Target, a CPXCG motif-containing cysteine-rich protein from Gammaproteobacteria: MSALPEHIIHCPYCNETNEILIEFSEEGETQDYIEDCQVCCQPIHIIVQMDGRGQMEVIAQGEDEV

Starting design, a 94-residue minibinder: SSSKRLRRYKRLIRKEFRLRFRFIKRLKAKVAAAAKKSKKLEKKLKKRLKKMIKRSKKKLKKILKIMLRHLKKRERREFRRMFNRNMRRYFRNQ

Predicted complex (target, then binder):
Amino acid sequence: MSALPEHIIHCPYCNETNEILIEFSEEGETQDYIEDCQVCCQPIHIIVQMDGRGQMEVIAQGEDEV
Amino acid sequence: SSSKRLRRYKRLIRKEFRLRFRFIKRLKAKVAAAAKKSKKLEKKLKKRLKKMIKRSKKKLKKILKIMLRHLKKRERREFRRMFNRNMRRYFRNQ
């Protein structure tokens, strides 16, 4: 697997697709950072982690519902 | 192979620079539009723009660090020079 995989996410605010470069950790550490939406410019919370089977999981979050 | 990896990394980093420049340009346009409607919205978007610029520089530098680890020693100097040229080109006025 490449060190910088390209991944498609959906913006939680405007639902537009965003293709981003994943800041992959070879050690399997969870990555947690902000990407700005390519369309609406709102901050998307990105979580990148490895599941128990060694597959990369990318979660895109906005504000939590109350 | 190494040569193929260098070409891929050059393509990805150039694309990332152009993409980040587009984000900044688009948000600047939103700030200008907000200035005609609401001082509160304009201030909110200006703060977001400042953070976006900081995050863009941070991500580009992090991507550089990752790419350099996977490049051969003889390739790193050339790659770093190309990166610095793009940083000046796209962020000189930021």

The site spanned strands and loops of the target. It combined acidic residues (Glu6, Glu19, Glu23, Glu35 and Asp36), nonpolar surface around Leu4 and Leu21, and a stretch from Gln38 to Cys41. The starting binder met it with two helices rich in lysine and arginine, which formed salt bridges to the acidic groups while hydrophobic side chains lay against the leucines and Cys41. All structures and binding outcomes described here were predicted by computation, and none was measured in an assay.

Each round was built on and compared with the best design so far, called the baseline.

## Round 1: F23Y

The predicted binding outlook for F23Y was neutral. In helix 1 of the binder, Phe23 rested against target Gln38. Tyrosine preserved that contact and added a hydrogen bond to the same residue, but this brought no evident benefit, and the starting design remained the baseline.

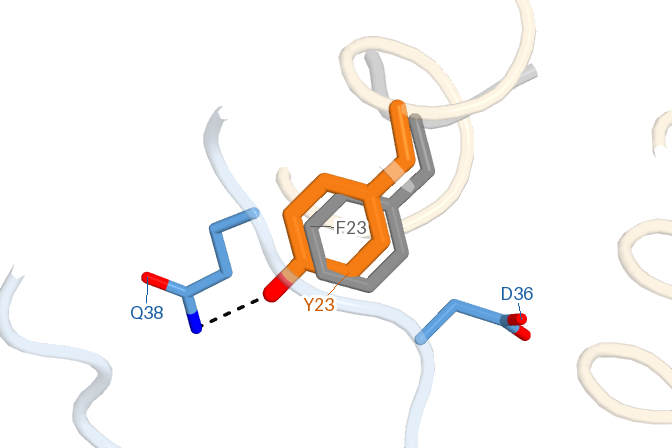
F23Y beside target Asp36 and Gln38, with the old side chain in gray, the new one in orange and target residues in blue. Here and below, any dashes link polar atoms that lie close in one sampled model; a bond that most other predictions lack is treated as absent in the text.

## Round 2: K30M

When K30M was made in the binder, predicted binding stayed about level. Lys30, in helix 1, only grazed target Val39, Cys40 and Cys41, and methionine merely brushed the cysteines. The position seemed too peripheral for the exchange to matter, and lysine was retained.

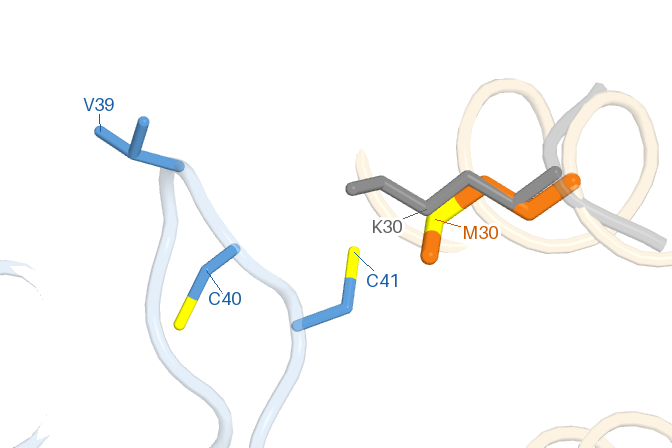
K30M with target Val39, Cys40 and Cys41.

## Round 3: R48M

The computed binding verdict on R48M was little change. Arg48, in binder helix 2, made glancing contact with target Cys41 and Gln42, whereas methionine settled against Cys41. Closer packing may have been offset by the loss of a positive charge near an acidic target. The mutation was not kept.

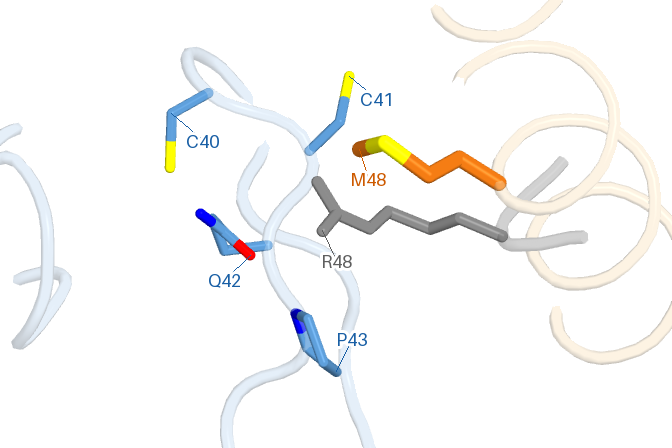
R48M with target Cys40, Cys41, Gln42 and Pro43.

## Round 4: L27M

For L27M, the modelled binding outlook was positive. Both leucine and methionine at this helix 1 position lay against target Cys41, so the contacts alone did not explain the gain. The unbranched, flexible methionine, with its polarizable sulfur, may have fitted the cysteine more closely. L27M entered the baseline.

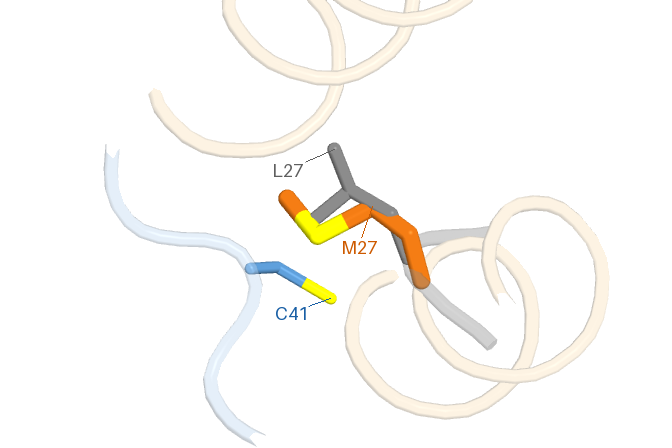
L27M beside target Cys41.

## Round 5: L19R

With L19R in the binder, predicted binding to the target went up. Leu19, in helix 1, had leaned on target Gln38. Arginine instead formed salt bridges with target Glu6 and Glu19, packing against the latter and hydrogen-bonding to its backbone. A long, positively charged donor probably suited this acidic patch better than leucine did. L19R was carried forward with L27M.

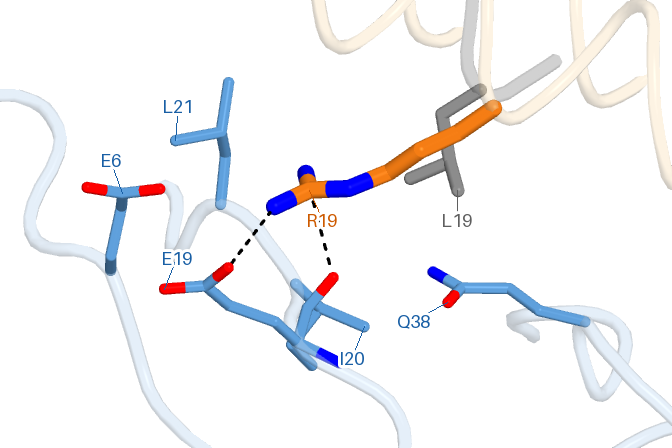
L19R among target Glu6, Glu19, Ile20, Leu21 and Gln38.

## Round 6: K59L

The verdict on K59L was that predicted binding worsened greatly. Lys59, in binder helix 2, had formed salt bridges with target Glu23 and Glu35 and hydrogen bonds to Tyr33 and the Leu21 backbone. Leucine offered only packing against Tyr33 and Glu35, and binder Arg26 also lost its packing against target Val39 and Cys41. Removal of the polar network was the likely cause, and the mutation was discarded.

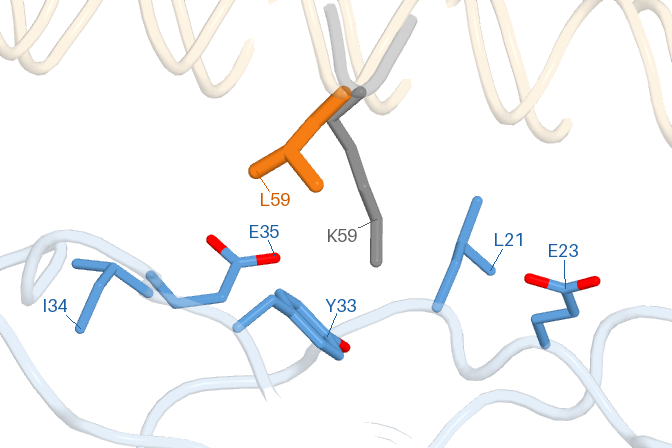
K59L with target Leu21, Glu23, Tyr33, Ile34 and Glu35.

## Round 7: E16M

The computed binding outlook for E16M was strongly negative. Glu16, in binder helix 1, lay against target Leu21, and methionine did the same, leaving the drop unexplained by the contacts. One possibility was that the glutamate helped to organize the many basic side chains around it in the binder. Glu16 was retained.

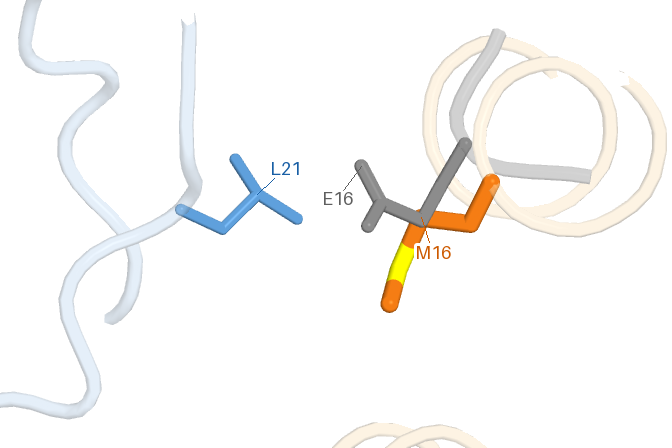
E16M beside target Leu21.

## Round 8: R26G

When R26G was introduced, modelled binding went down. From helix 1, Arg26 had hydrogen-bonded to the backbone of target Gln38 and lain across Val39 and Cys41. Glycine kept no lasting contact with the target, and its flexibility may also have loosened the helix. The baseline was unchanged.

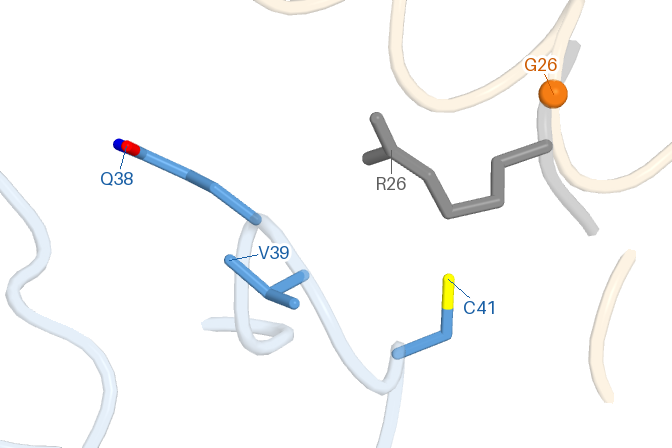
R26G with target Gln38, Val39 and Cys41.

## Round 9: R20E+R48Q

The verdict on R20E+R48Q was much weaker predicted binding. In the baseline, binder Arg20 in helix 1 paired with target Glu35, and binder Arg48 in helix 2 hydrogen-bonded to the backbone of target Cys41. The variant could not be placed reliably on the target, so its contacts were unknown. Repulsion between the new glutamate and Glu35 was plausible, but the effects of the two mutations could not be separated. Neither was kept.

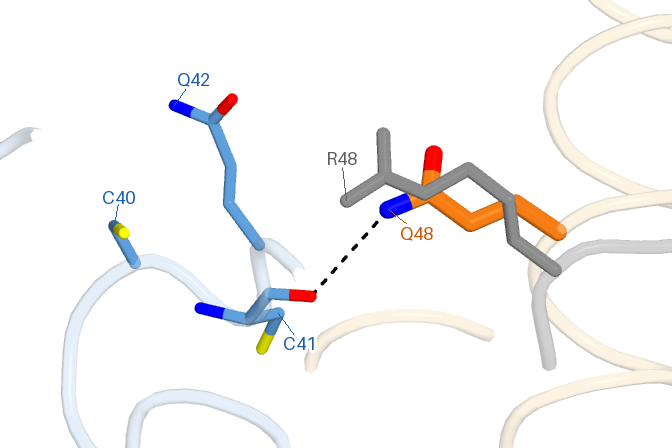
R48Q with target Cys40, Cys41 and Gln42.

## Round 10: I63Y

The expected effect of I63Y on binding was roughly neutral. Like Ile63 in helix 2, tyrosine covered target Leu4 and Leu21, and it added a hydrogen bond to the Leu21 backbone. Binder Lys59, however, gave up its own bond to that backbone and its contacts with target Glu23, gaining packing against Tyr33 and Glu35. These changes may have cancelled out, and isoleucine stayed.

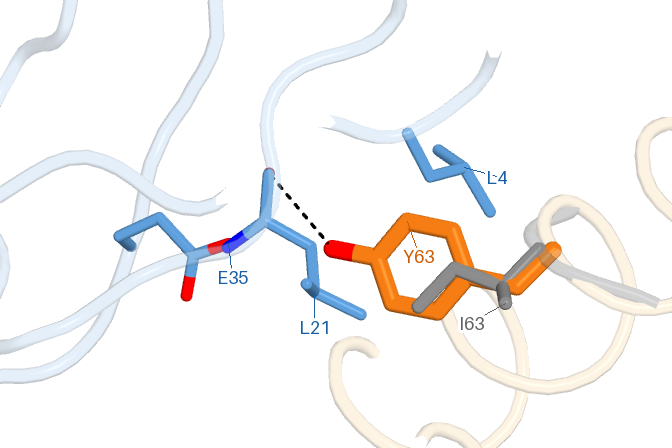
I63Y with target Leu4, Leu21 and Glu35.

## Round 11: E16K

With E16K in the binder, predicted binding fell sharply. Glu16 had rested against target Leu21, but the lysine variant gave no trustworthy model of the complex. Since methionine had also fared badly, the negative charge may have mattered within this very basic binder. Extra positive charge was not automatically favored, even against an acidic target, and the mutation was dropped.

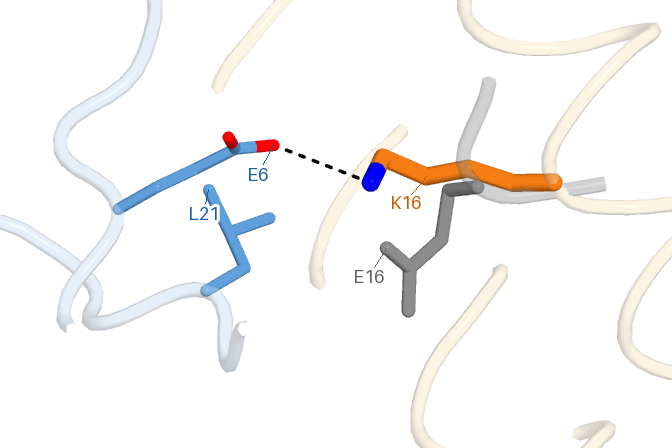
E16K with target Glu6 and Leu21.

## Round 12: M52I+I63F

The computed verdict on M52I+I63F was a large loss of binding. In helix 2, Met52 had touched target Asp36 and Cys41, whereas the shorter, branched isoleucine reached only Asp36. Phe63 preserved the packing against target Leu4 and Leu21 and extended it to Glu23, while binder Lys59 lost its Glu23 packing and its bond to the Leu21 backbone. Either mutation or both could have been responsible, and neither was adopted.

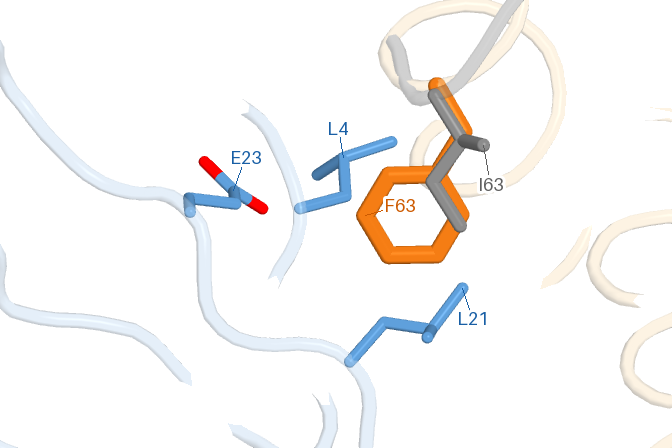
I63F with target Leu4, Leu21 and Glu23.

## Round 13: K59R

The predicted binding outlook for K59R was favorable. Arginine maintained the lysine's hydrogen bonds to target Tyr33 and the Leu21 backbone, along with the Glu35 salt bridge. It left Glu23 and packed against Tyr33, where its flat guanidinium group may have suited the aromatic ring. The gain came although binder Glu16 now sat near the like-charged target Glu35, and binder Lys62 and Ile63 lost packing against target Glu23 and Leu4, respectively. K59R joined the baseline.

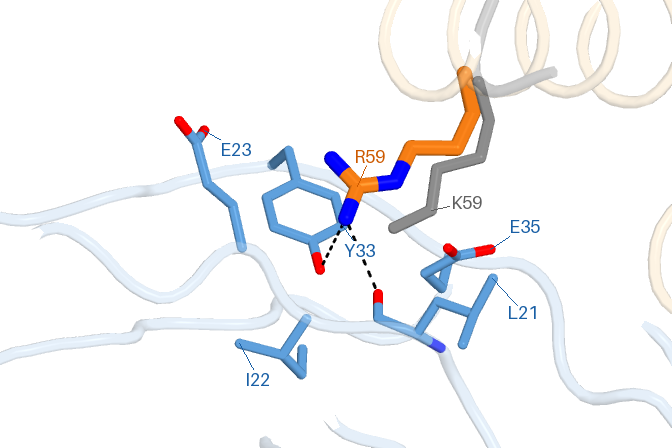
K59R among target Leu21, Ile22, Glu23, Tyr33 and Glu35.

## Round 14: R20Y

When R20Y was made, computed binding dropped steeply. The salt bridge from binder Arg20 to target Glu35 gave way to a hydrogen bond from the neutral tyrosine. New packing of binder Glu16, Phe23 and Lys62 against target Leu21, Asp36 and Glu23, respectively, did not compensate. This suggested a need for positive charge at position 20, consistent with round 9, and arginine was retained.

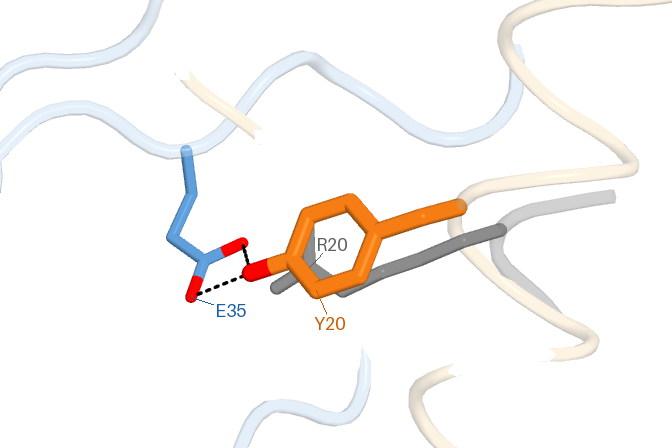
R20Y beside target Glu35.

## Round 15: F21H+F23K

The verdict on F21H+F23K, both in helix 1, was improved predicted binding. Neither residue at binder position 21 engaged the target consistently. Lys23 kept the phenylalanine's contact with target Gln38, formed a salt bridge with Glu35, and both packed against Asp36 and bonded to its backbone. Binder Arg19 gained a backbone hydrogen bond with target Gln38 and lost packing against Glu19, while binder Arg59 lost its salt bridge to target Glu35. The contacts pointed toward Lys23, but neither mutation was tested alone. Both were carried forward.

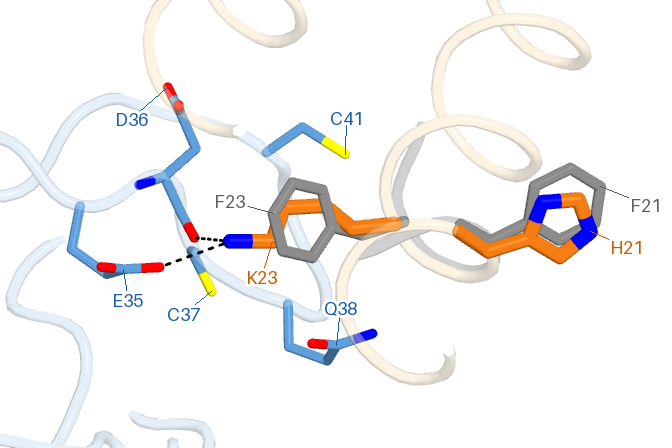
F21H+F23K with target Glu35, Asp36, Cys37, Gln38 and Cys41.

## Round 16: R59V

For R59V, the modelled binding outlook was far poorer. Binder Arg59 had lain against target Tyr33 and hydrogen-bonded to it and to the Leu21 backbone. Valine, short and without a side-chain donor, only skimmed target Glu23 and Glu35, which probably accounted for the loss. Added packing of binder Lys23 against target Cys37 did not make up for it, and the baseline stood.

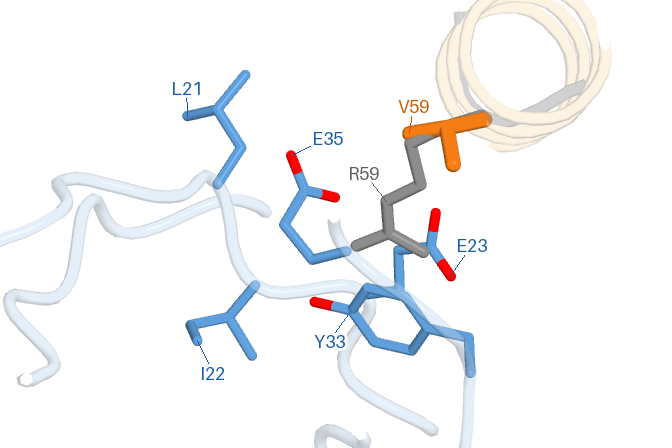
R59V with target Leu21, Ile22, Glu23, Tyr33 and Glu35.

## Round 17: R59Y+H70F

With R59Y+H70F in helix 2, predicted binding went down by a wide margin. Tyr59 still bonded to the backbone of target Leu21 but lost the contacts with Tyr33. Phe70, like histidine, rested on target Ala3, and binder Arg19 and Lys23 gained packing against target Glu19 and Cys37, respectively. The result matched those of the other uncharged residues at position 59, although a contribution from H70F could not be excluded. Neither mutation was kept.

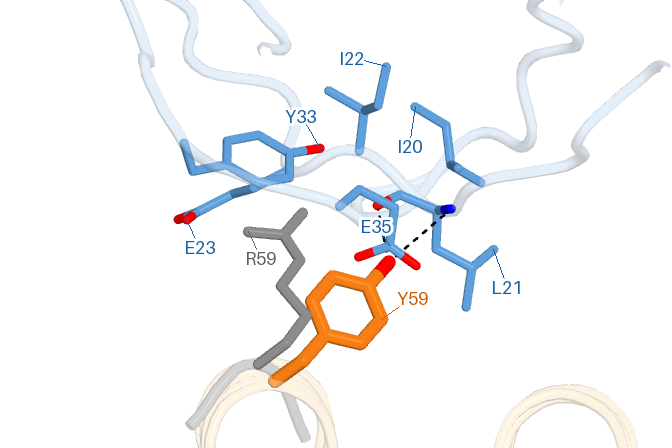
R59Y with target Ile20, Leu21, Ile22, Glu23, Tyr33 and Glu35.

## Final design and target preferences

The best design carried L19R+F21H+F23K+L27M+K59R. It was predicted to bind far better than the starting design, and its interface was modelled with confidence.

Final sequence: SSSKRLRRYKRLIRKEFRRRHRKIKRMKAKVAAAAKKSKKLEKKLKKRLKKMIKRSKKRLKKILKIMLRHLKKRERREFRRMFNRNMRRYFRNQ

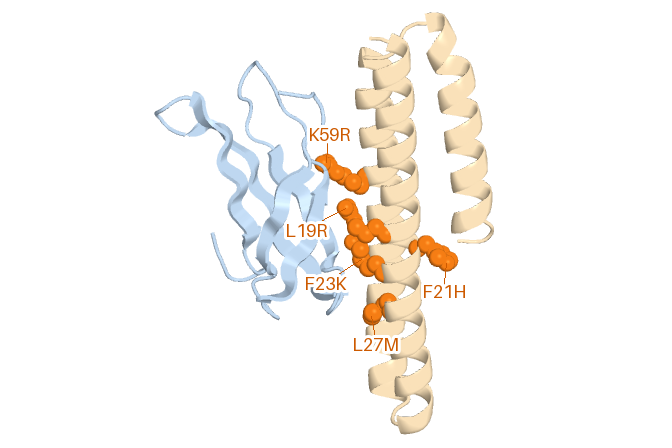
The whole final complex, with the target in pale blue, the binder in pale orange and side chains that differ from the start as orange spheres.

The predictions favored long, basic side chains able to reach the target's carboxylates and exposed backbone. In binder helix 1, Lys15 paired with target Glu6 and Glu19, and binder Arg20 and Lys23 with target Glu35. Binder Arg19, Lys23 and Arg26 bonded to the target backbone at Glu19, Asp36 and Gln38, respectively. In helix 2, Arg55 paired with target Asp36, and position 59 favored a positively charged donor, arginine over lysine, spanning target Tyr33 and the Leu21 backbone.

Nonpolar contacts flanked this network. Binder Met27, preferred over leucine, joined Met52 against target Cys41, while binder Leu12 and Ile63 covered target Leu21 and binder Ile66 and Met67 covered target Leu4. Tyrosine at binder position 23 or 63 and methionine at 30 or 48 offered no clear predicted gain.

The predictions disfavored uncharged residues at binder position 59, loss of the positive charge at 20, glycine at 26 and the M52I+I63F pair. They also favored keeping binder Glu16 over methionine or lysine, even though its contacts with the target did not show why.